# Side-chain requirements at a minibinder interface with ferredoxin

The target, a ferredoxin from Bacteria candidate phyla, offered few large side chains to grip at this site. Much of the surface consisted of cysteine-containing loops with glycine, alanine and proline, flanked by short stretches of helix. A binder therefore had to cover small nonpolar groups while accommodating the polar backbone between them.

Target sequence: MAEDNKQEVRKADSKFSKVEIDQSLCIGAASCVAVAPDMFELNAENKAYVKNQNGADDDTVMLAAKSCPVLAIKVYGRDGKQMFPE

The starting design was a 68-residue minibinder: PRYRYRLRNPENAREVFEEVREDFREFAERHGEEMRFAYEVLSELGEERPEKAAEQMMRTIDKIAARQ

Co-folded model of the target and the binder:
């Protein structure tokens, strides 16, 4: 039926459908956690993951994504295209 | 440098942030365009939260250096 966990999907009024972390690129710098602590967290392997897709508004998502020194944070539009990094 | 010792005292946060930001800028120049984004974002964070930005800049440098 419908998605039941709104923490795993972004709200319909966001420009972005989802944000993901490329675990193979992540080096544990944690800039994203510093910028958006309600959205990102480090796991036991010291790599960032999205704990709440709605933990940051669109502008803050972009700041977090840009703060990553290895550009491991991928931002997707509503059409499914990766919008950042380009 | 001993930035982490100085950050234990919050009165040092602005000065440490300013020094770390310069180190980060020089490091970022050697590590490409994507580090420029990080410099800009963390510099902006440091205007309101200098201790947090300094810690994050130091952590970022350490992680990049450890990778290589």

All structures were generated computationally, and the effects on binding were predicted from them rather than measured. At the start, binder helix 3 lay against target L63, K66, S67, P69 and L71, while helix 4 mainly covered the target segment from I27 to A34. Each round mutated the current lead, initially the starting design. Residues belong to the binder unless identified as the target's.

## Round 1: F37->R

The F37->R variant looked, by prediction, like a worse binder than the current lead. F37, on helix 3, had rested against target K66, and the variant could not be placed reliably. An aromatic ring can cover the hydrocarbon stem of lysine, whereas arginine may have brought like charges together. The mutation was dropped.

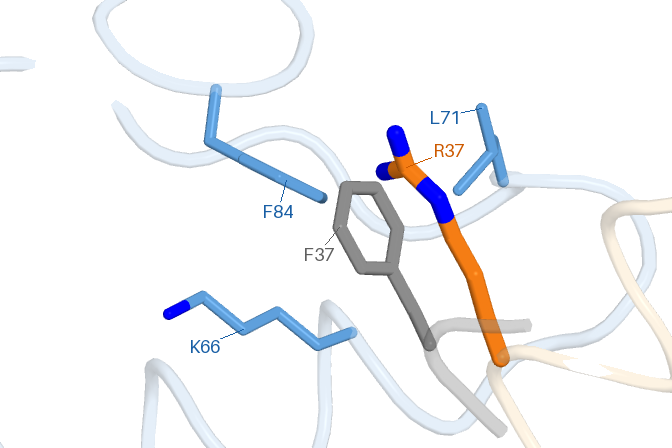
F37->R is shown with target K66, L71 and F84, with the old side chain gray, the new one orange and target residues blue. Dashes in these pictures mark polar contacts in a single prediction; the description keeps to bonds found in a majority of the models.

## Round 2: M35->I, R59->I and K63->L

The variant carrying M35->I, R59->I and K63->L performed worse in the model than the current lead and was discarded. M35, on helix 3, had touched target P69. On helix 4, K63 had covered target I27 and G28, and R59 had hydrogen-bonded to target N46 and the backbone of target G28 and A29. No dependable pose emerged. Isoleucine cannot replace those bonds, a plausible cost, although the three mutations were not separated.

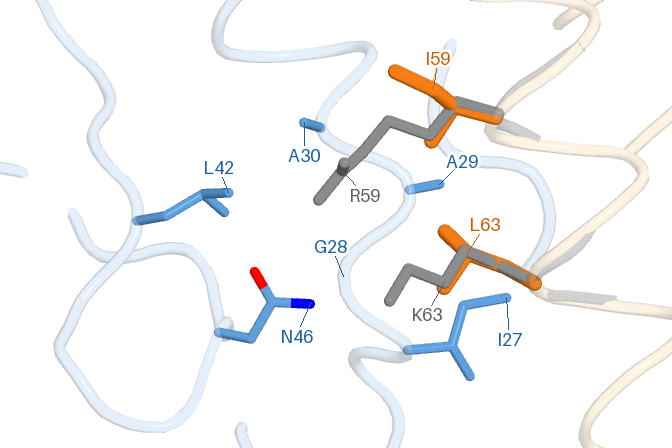
R59->I and K63->L are overlaid on the earlier pose beside target I27, G28, A29, A30, L42 and N46.

## Round 3: L42->E

The prediction for L42->E placed it below the current lead, which was retained. L42, on helix 3, had only grazed target S31, and the variant's position was uncertain. So slight a contact explained little, though a carboxylate at a partly buried position could have been costly to strip of water.

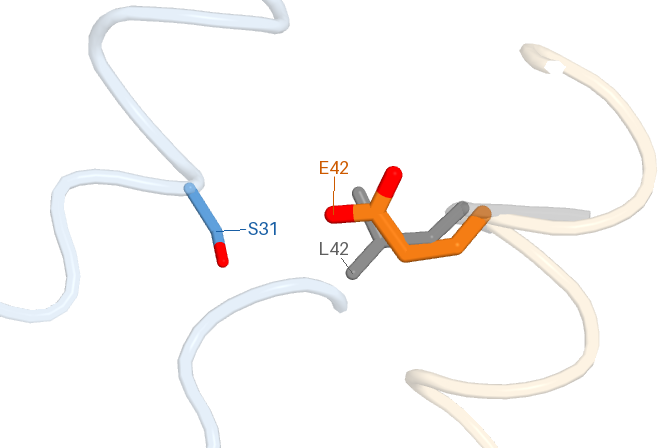
L42->E is superimposed on the earlier pose near target S31.

## Round 4: F37->T and Q56->L

With F37->T and Q56->L, predicted affinity fell relative to the current lead, and the pair was set aside. F37 had contacted target K66. Q56, on helix 4, had hydrogen-bonded to target S31 and the target A29 backbone while touching target A34. The mutations removed both a ring and an amide, and without a credible pose neither could be singled out.

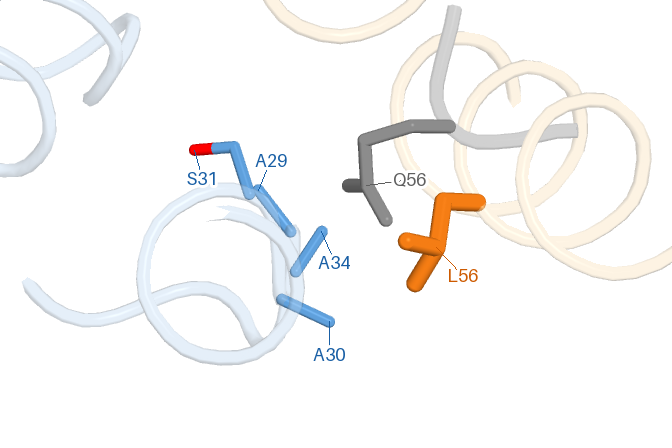
Q56->L is shown with target A29, A30, S31 and A34.

## Round 5: E34->W

E34->W was expected from the calculation to weaken binding, and it was not kept. E34, on helix 3, had leaned on target L71, but the tryptophan variant had no well-defined placement. Although leucine is a reasonable partner for an indole, the ring may have been too bulky here.

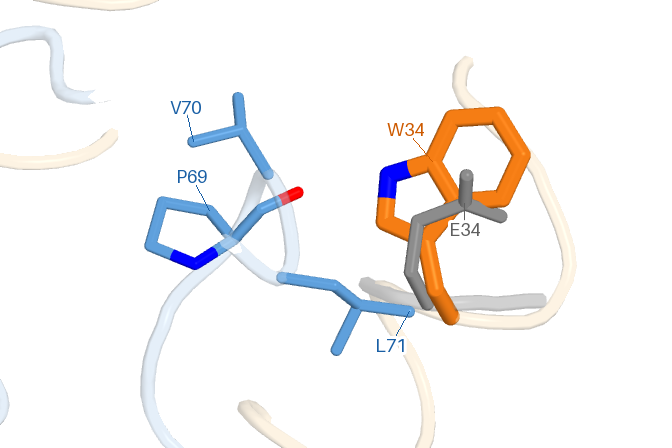
E34->W is laid onto the earlier pose beside target P69, V70 and L71.

## Round 6: V41->F

The V41->F variant appeared in the model to be a poorer binder than the current lead and was rejected. V41, on helix 3, had fitted against target L63, K66 and S67. The new contacts could not be established, but a phenyl ring may have crowded this meeting of two helices.

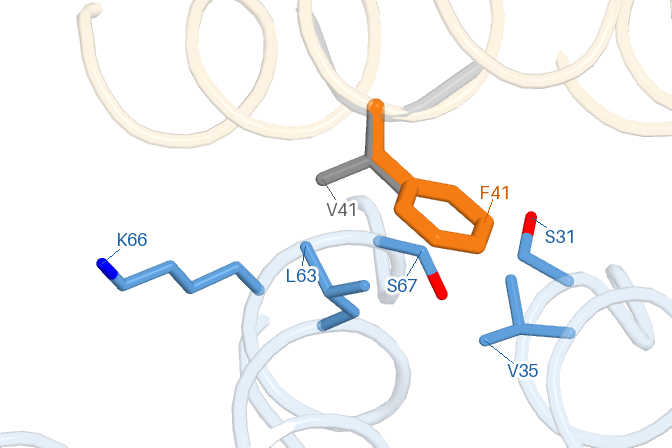
V41->F is overlaid on the earlier pose with target S31, V35, L63, K66 and S67.

## Round 7: V41->T and Q56->Y

The variant with V41->T and Q56->Y was predicted to perform worse than the current lead, which stood. No trustworthy pose was obtained. Threonine kept the shape of valine but added a hydroxyl where valine had met target L63, while tyrosine replaced the amide bonded to target A29 and S31 with a large ring. Either change could have been responsible.

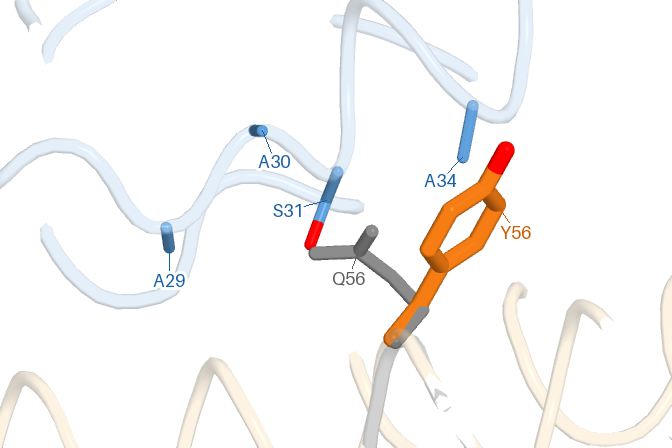
Q56->Y is superimposed on the earlier pose with target A29, A30, S31 and A34.

## Round 8: M35->Y and T60->M

Computation ranked M35->Y with T60->M below the current lead, and neither was carried forward. M35 and T60 had approached target P69 from helices 3 and 4, respectively. Enlarging both may have left too little room for the rigid proline, though the variant's arrangement was too uncertain to confirm this.

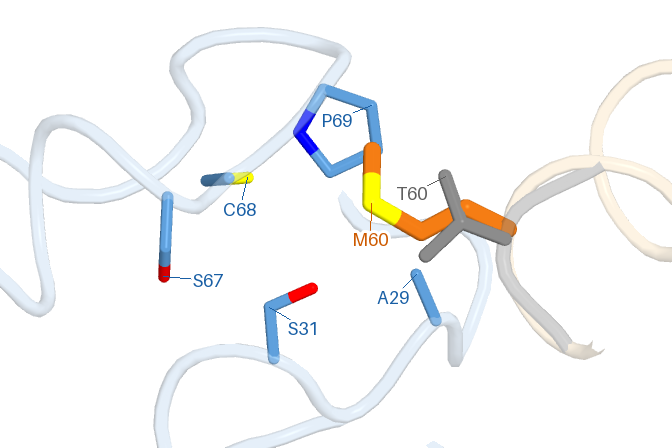
T60->M is laid onto the earlier pose near target A29, S31, S67, C68 and P69.

## Round 9: Q56->L and R67->Y

For the variant with Q56->L and R67->Y, predicted affinity rose, and it became the current lead. L56 gave up the glutamine's hydrogen bonds and settled against target A30, S31 and A34. Near the end of helix 4, R67 had only brushed target I27 and V70, whereas Y67 lay against target I27. Elsewhere, A38 gained contact with target P69, V41 lost target L63, and K52 lost its hydrogen bond and packing with target A34.

Better coverage of nonpolar surface plausibly outweighed the lost bonds. Because Q56->L had also appeared in round 4, the result evidently depended on the accompanying mutation.

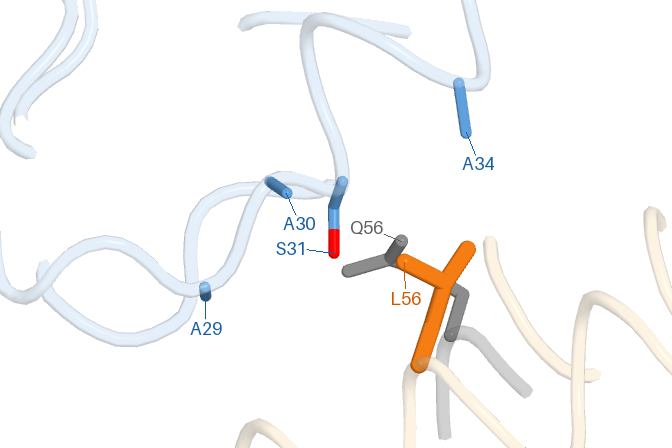
Q56->L is shown beside target A29, A30, S31 and A34.

## Round 10: E34->M and L56->N

There was reason to expect that E34->M with L56->N made binding much weaker, and the pair was discarded. E34 had touched target L71, L56 had covered target A30, S31 and A34, and the variant yielded no reliable complex. A shorter, polar residue at 56 may have suited the alanines less well, but its share of the large decline was unresolved.

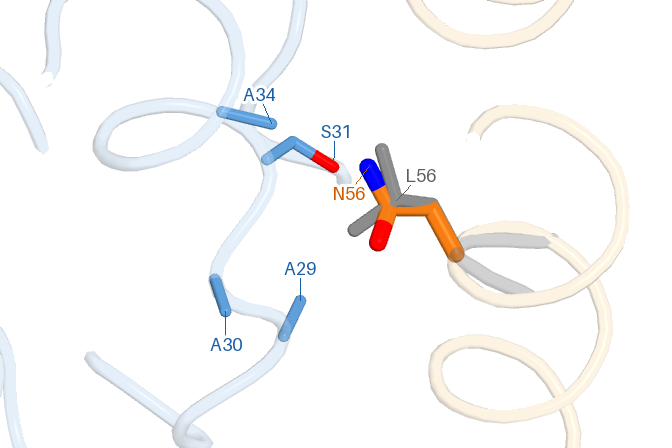
L56->N is overlaid on the earlier pose with target A29, A30, S31 and A34.

## Round 11: L56->N and Y67->F

The variant with L56->N and Y67->F looked like a worse binder than the current lead in the prediction and was not adopted. N56 hydrogen-bonded to the backbone of target A29 and A30 and still touched target S31 and A34, while F67 stayed on target I27. V41 regained target L63, and L45 and K52 engaged target A34, but F37 lost a contact with target F84 and A38 lost target P69. Added hydrogen bonds thus did not ensure improvement, perhaps because they merely replaced bonds to water.

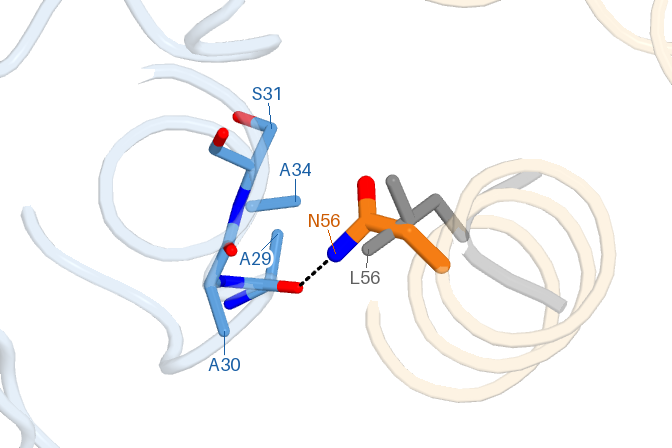
L56->N is shown with target A29, A30, S31 and A34.

## Round 12: L56->A

The L56->A variant performed worse in the calculation than the current lead, so leucine stayed. A56 reached only target S31, losing target A30 and A34. V41, L42 and L45 gained contacts with target L63, S31 and A34, respectively, and F37 lost target F84. This single mutation suggested that position 56 benefited from leucine's reach, since a small nonpolar group was not enough.

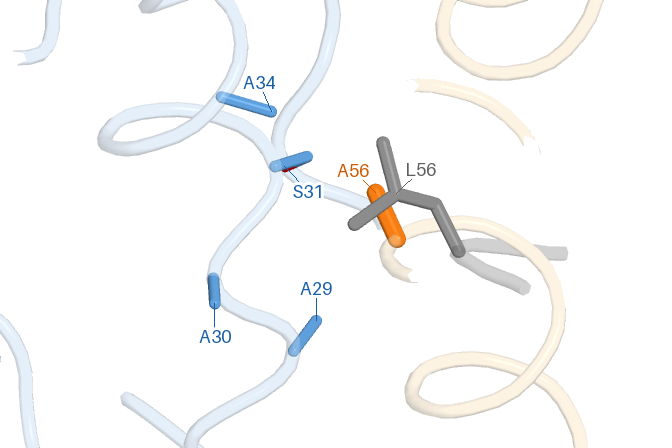
L56->A is shown against target A29, A30, S31 and A34.

## Round 13: K63->R

The model placed K63->R above the current lead, and the mutation was carried forward. K63 had rested on target I27 and G28. R63 kept the contact with target I27 and added a hydrogen bond to its backbone. With the positive charge unchanged, the gain probably reflected the ability of the longer, planar guanidinium-bearing side chain to reach a loop carbonyl.

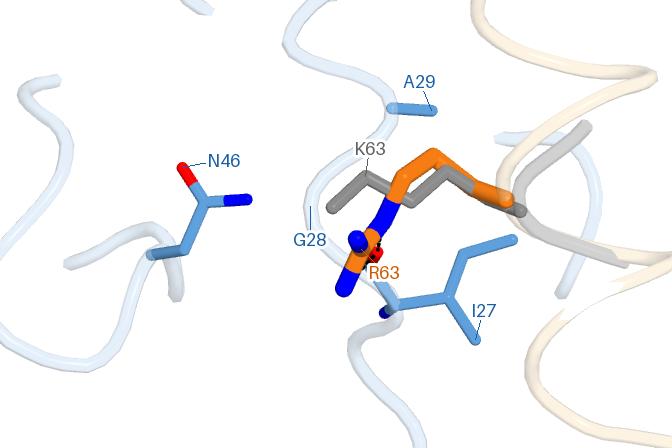
K63->R is shown with target I27, G28, A29 and N46.

## Round 14: A38->L

For A38->L, computed affinity fell sharply, and the current lead was unchanged. A38, on helix 3, had sat against target S67 and P69, close enough for a backbone-to-backbone hydrogen bond with target K66. The variant could not be positioned with confidence. In this sequence background, leucine may have obstructed that close approach.

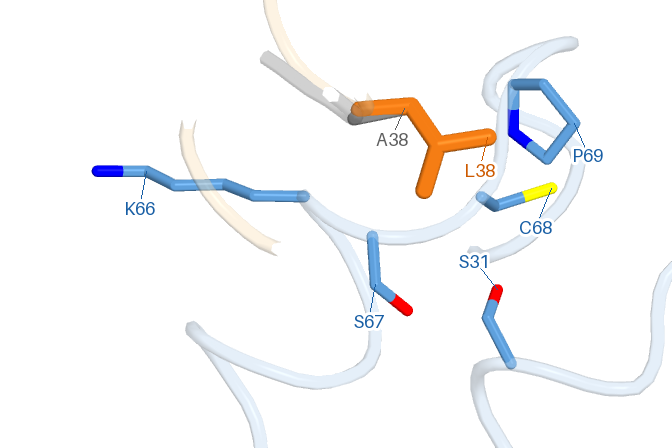
A38->L is superimposed on the earlier pose with target S31, K66, S67, C68 and P69.

## Round 15: A38->Q, V41->Y and R63->S

Together, A38->Q, V41->Y and R63->S were expected to make binding far weaker, and all were dropped. No convincing pose was found. Two mutations enlarged side chains facing target K66 and S67, and the third removed the arginine bonded to target I27. Crowding and the lost bond were both plausible causes.

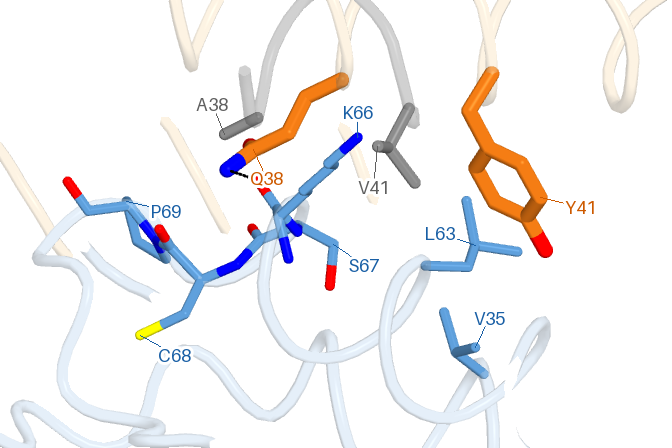
A38->Q and V41->Y are shown with target V35, L63, K66, S67, C68 and P69.

## Round 16: Y5->F, A38->L and I64->Y

The variant with Y5->F, A38->L and I64->Y was predicted to be a better binder than the current lead and replaced it. L38 lay against target S31 and P69, without the former backbone bond to target K66. Y64, on helix 4, touched target I27 as isoleucine had, and position 5, on helix 1, made no consistent target contact before or after. E34 gained target P69, and F37 gained target L63 and S67. F37 also lost target F84, V41 lost target K66, and L56 lost target S31.

Since A38->L alone had fared far worse, one or both companion mutations apparently changed how it was accommodated, perhaps through a shift of helix 3 on the target. The contacts did not reveal which.

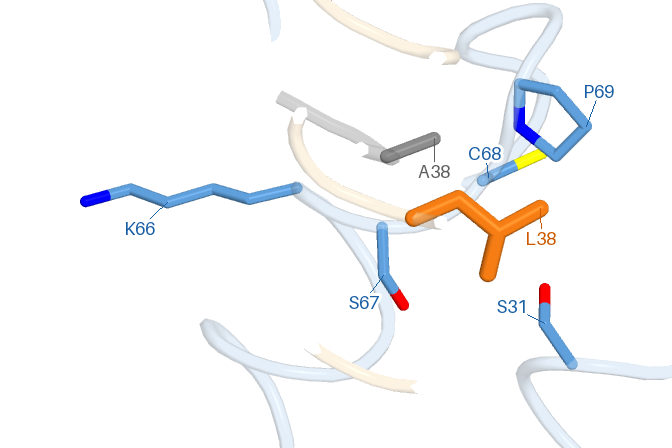
A38->L is shown with target S31, K66, S67, C68 and P69.

## Final design and preferences of the site

The best design overall came from round 16 and carried Y5->F, A38->L, Q56->L, K63->R, I64->Y and R67->Y. It was predicted to bind far better than the start, and its interface was modelled with confidence.

Final sequence: PRYRFRLRNPENAREVFEEVREDFREFAERHGEEMRFLYEVLSELGEERPEKAAELMMRTIDRYAAYQ

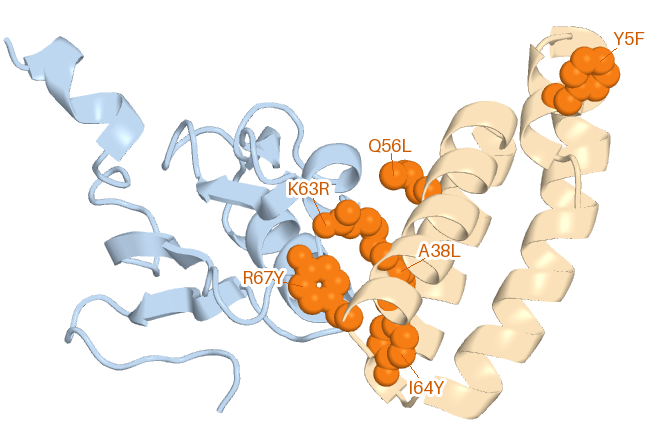
The final complex is shown with the target pale blue, the binder pale orange and side chains that differ from the start as orange spheres.

On helix 4, the predictions favored nonpolar coverage combined with arginines that reached the target backbone. R59 bonded to target G28 and R63 to target I27, Y64 and Y67 gathered around target I27, and L56 covered target A30. Single mutations supported arginine over lysine at 63 and leucine over alanine at 56, whereas the tyrosines were favored only in combinations.

On helix 3, the favored arrangement had aromatic F37 against target L63, K66 and S67, with E34, M35 and L38 around target P69. The predictions argued against arginine at 37, glutamate at 42, large rings at 34 or 41, and the tested combinations with asparagine at 56. Leucine at 38 was favored only alongside F5 and Y64, so added bulk there was best avoided as an isolated change.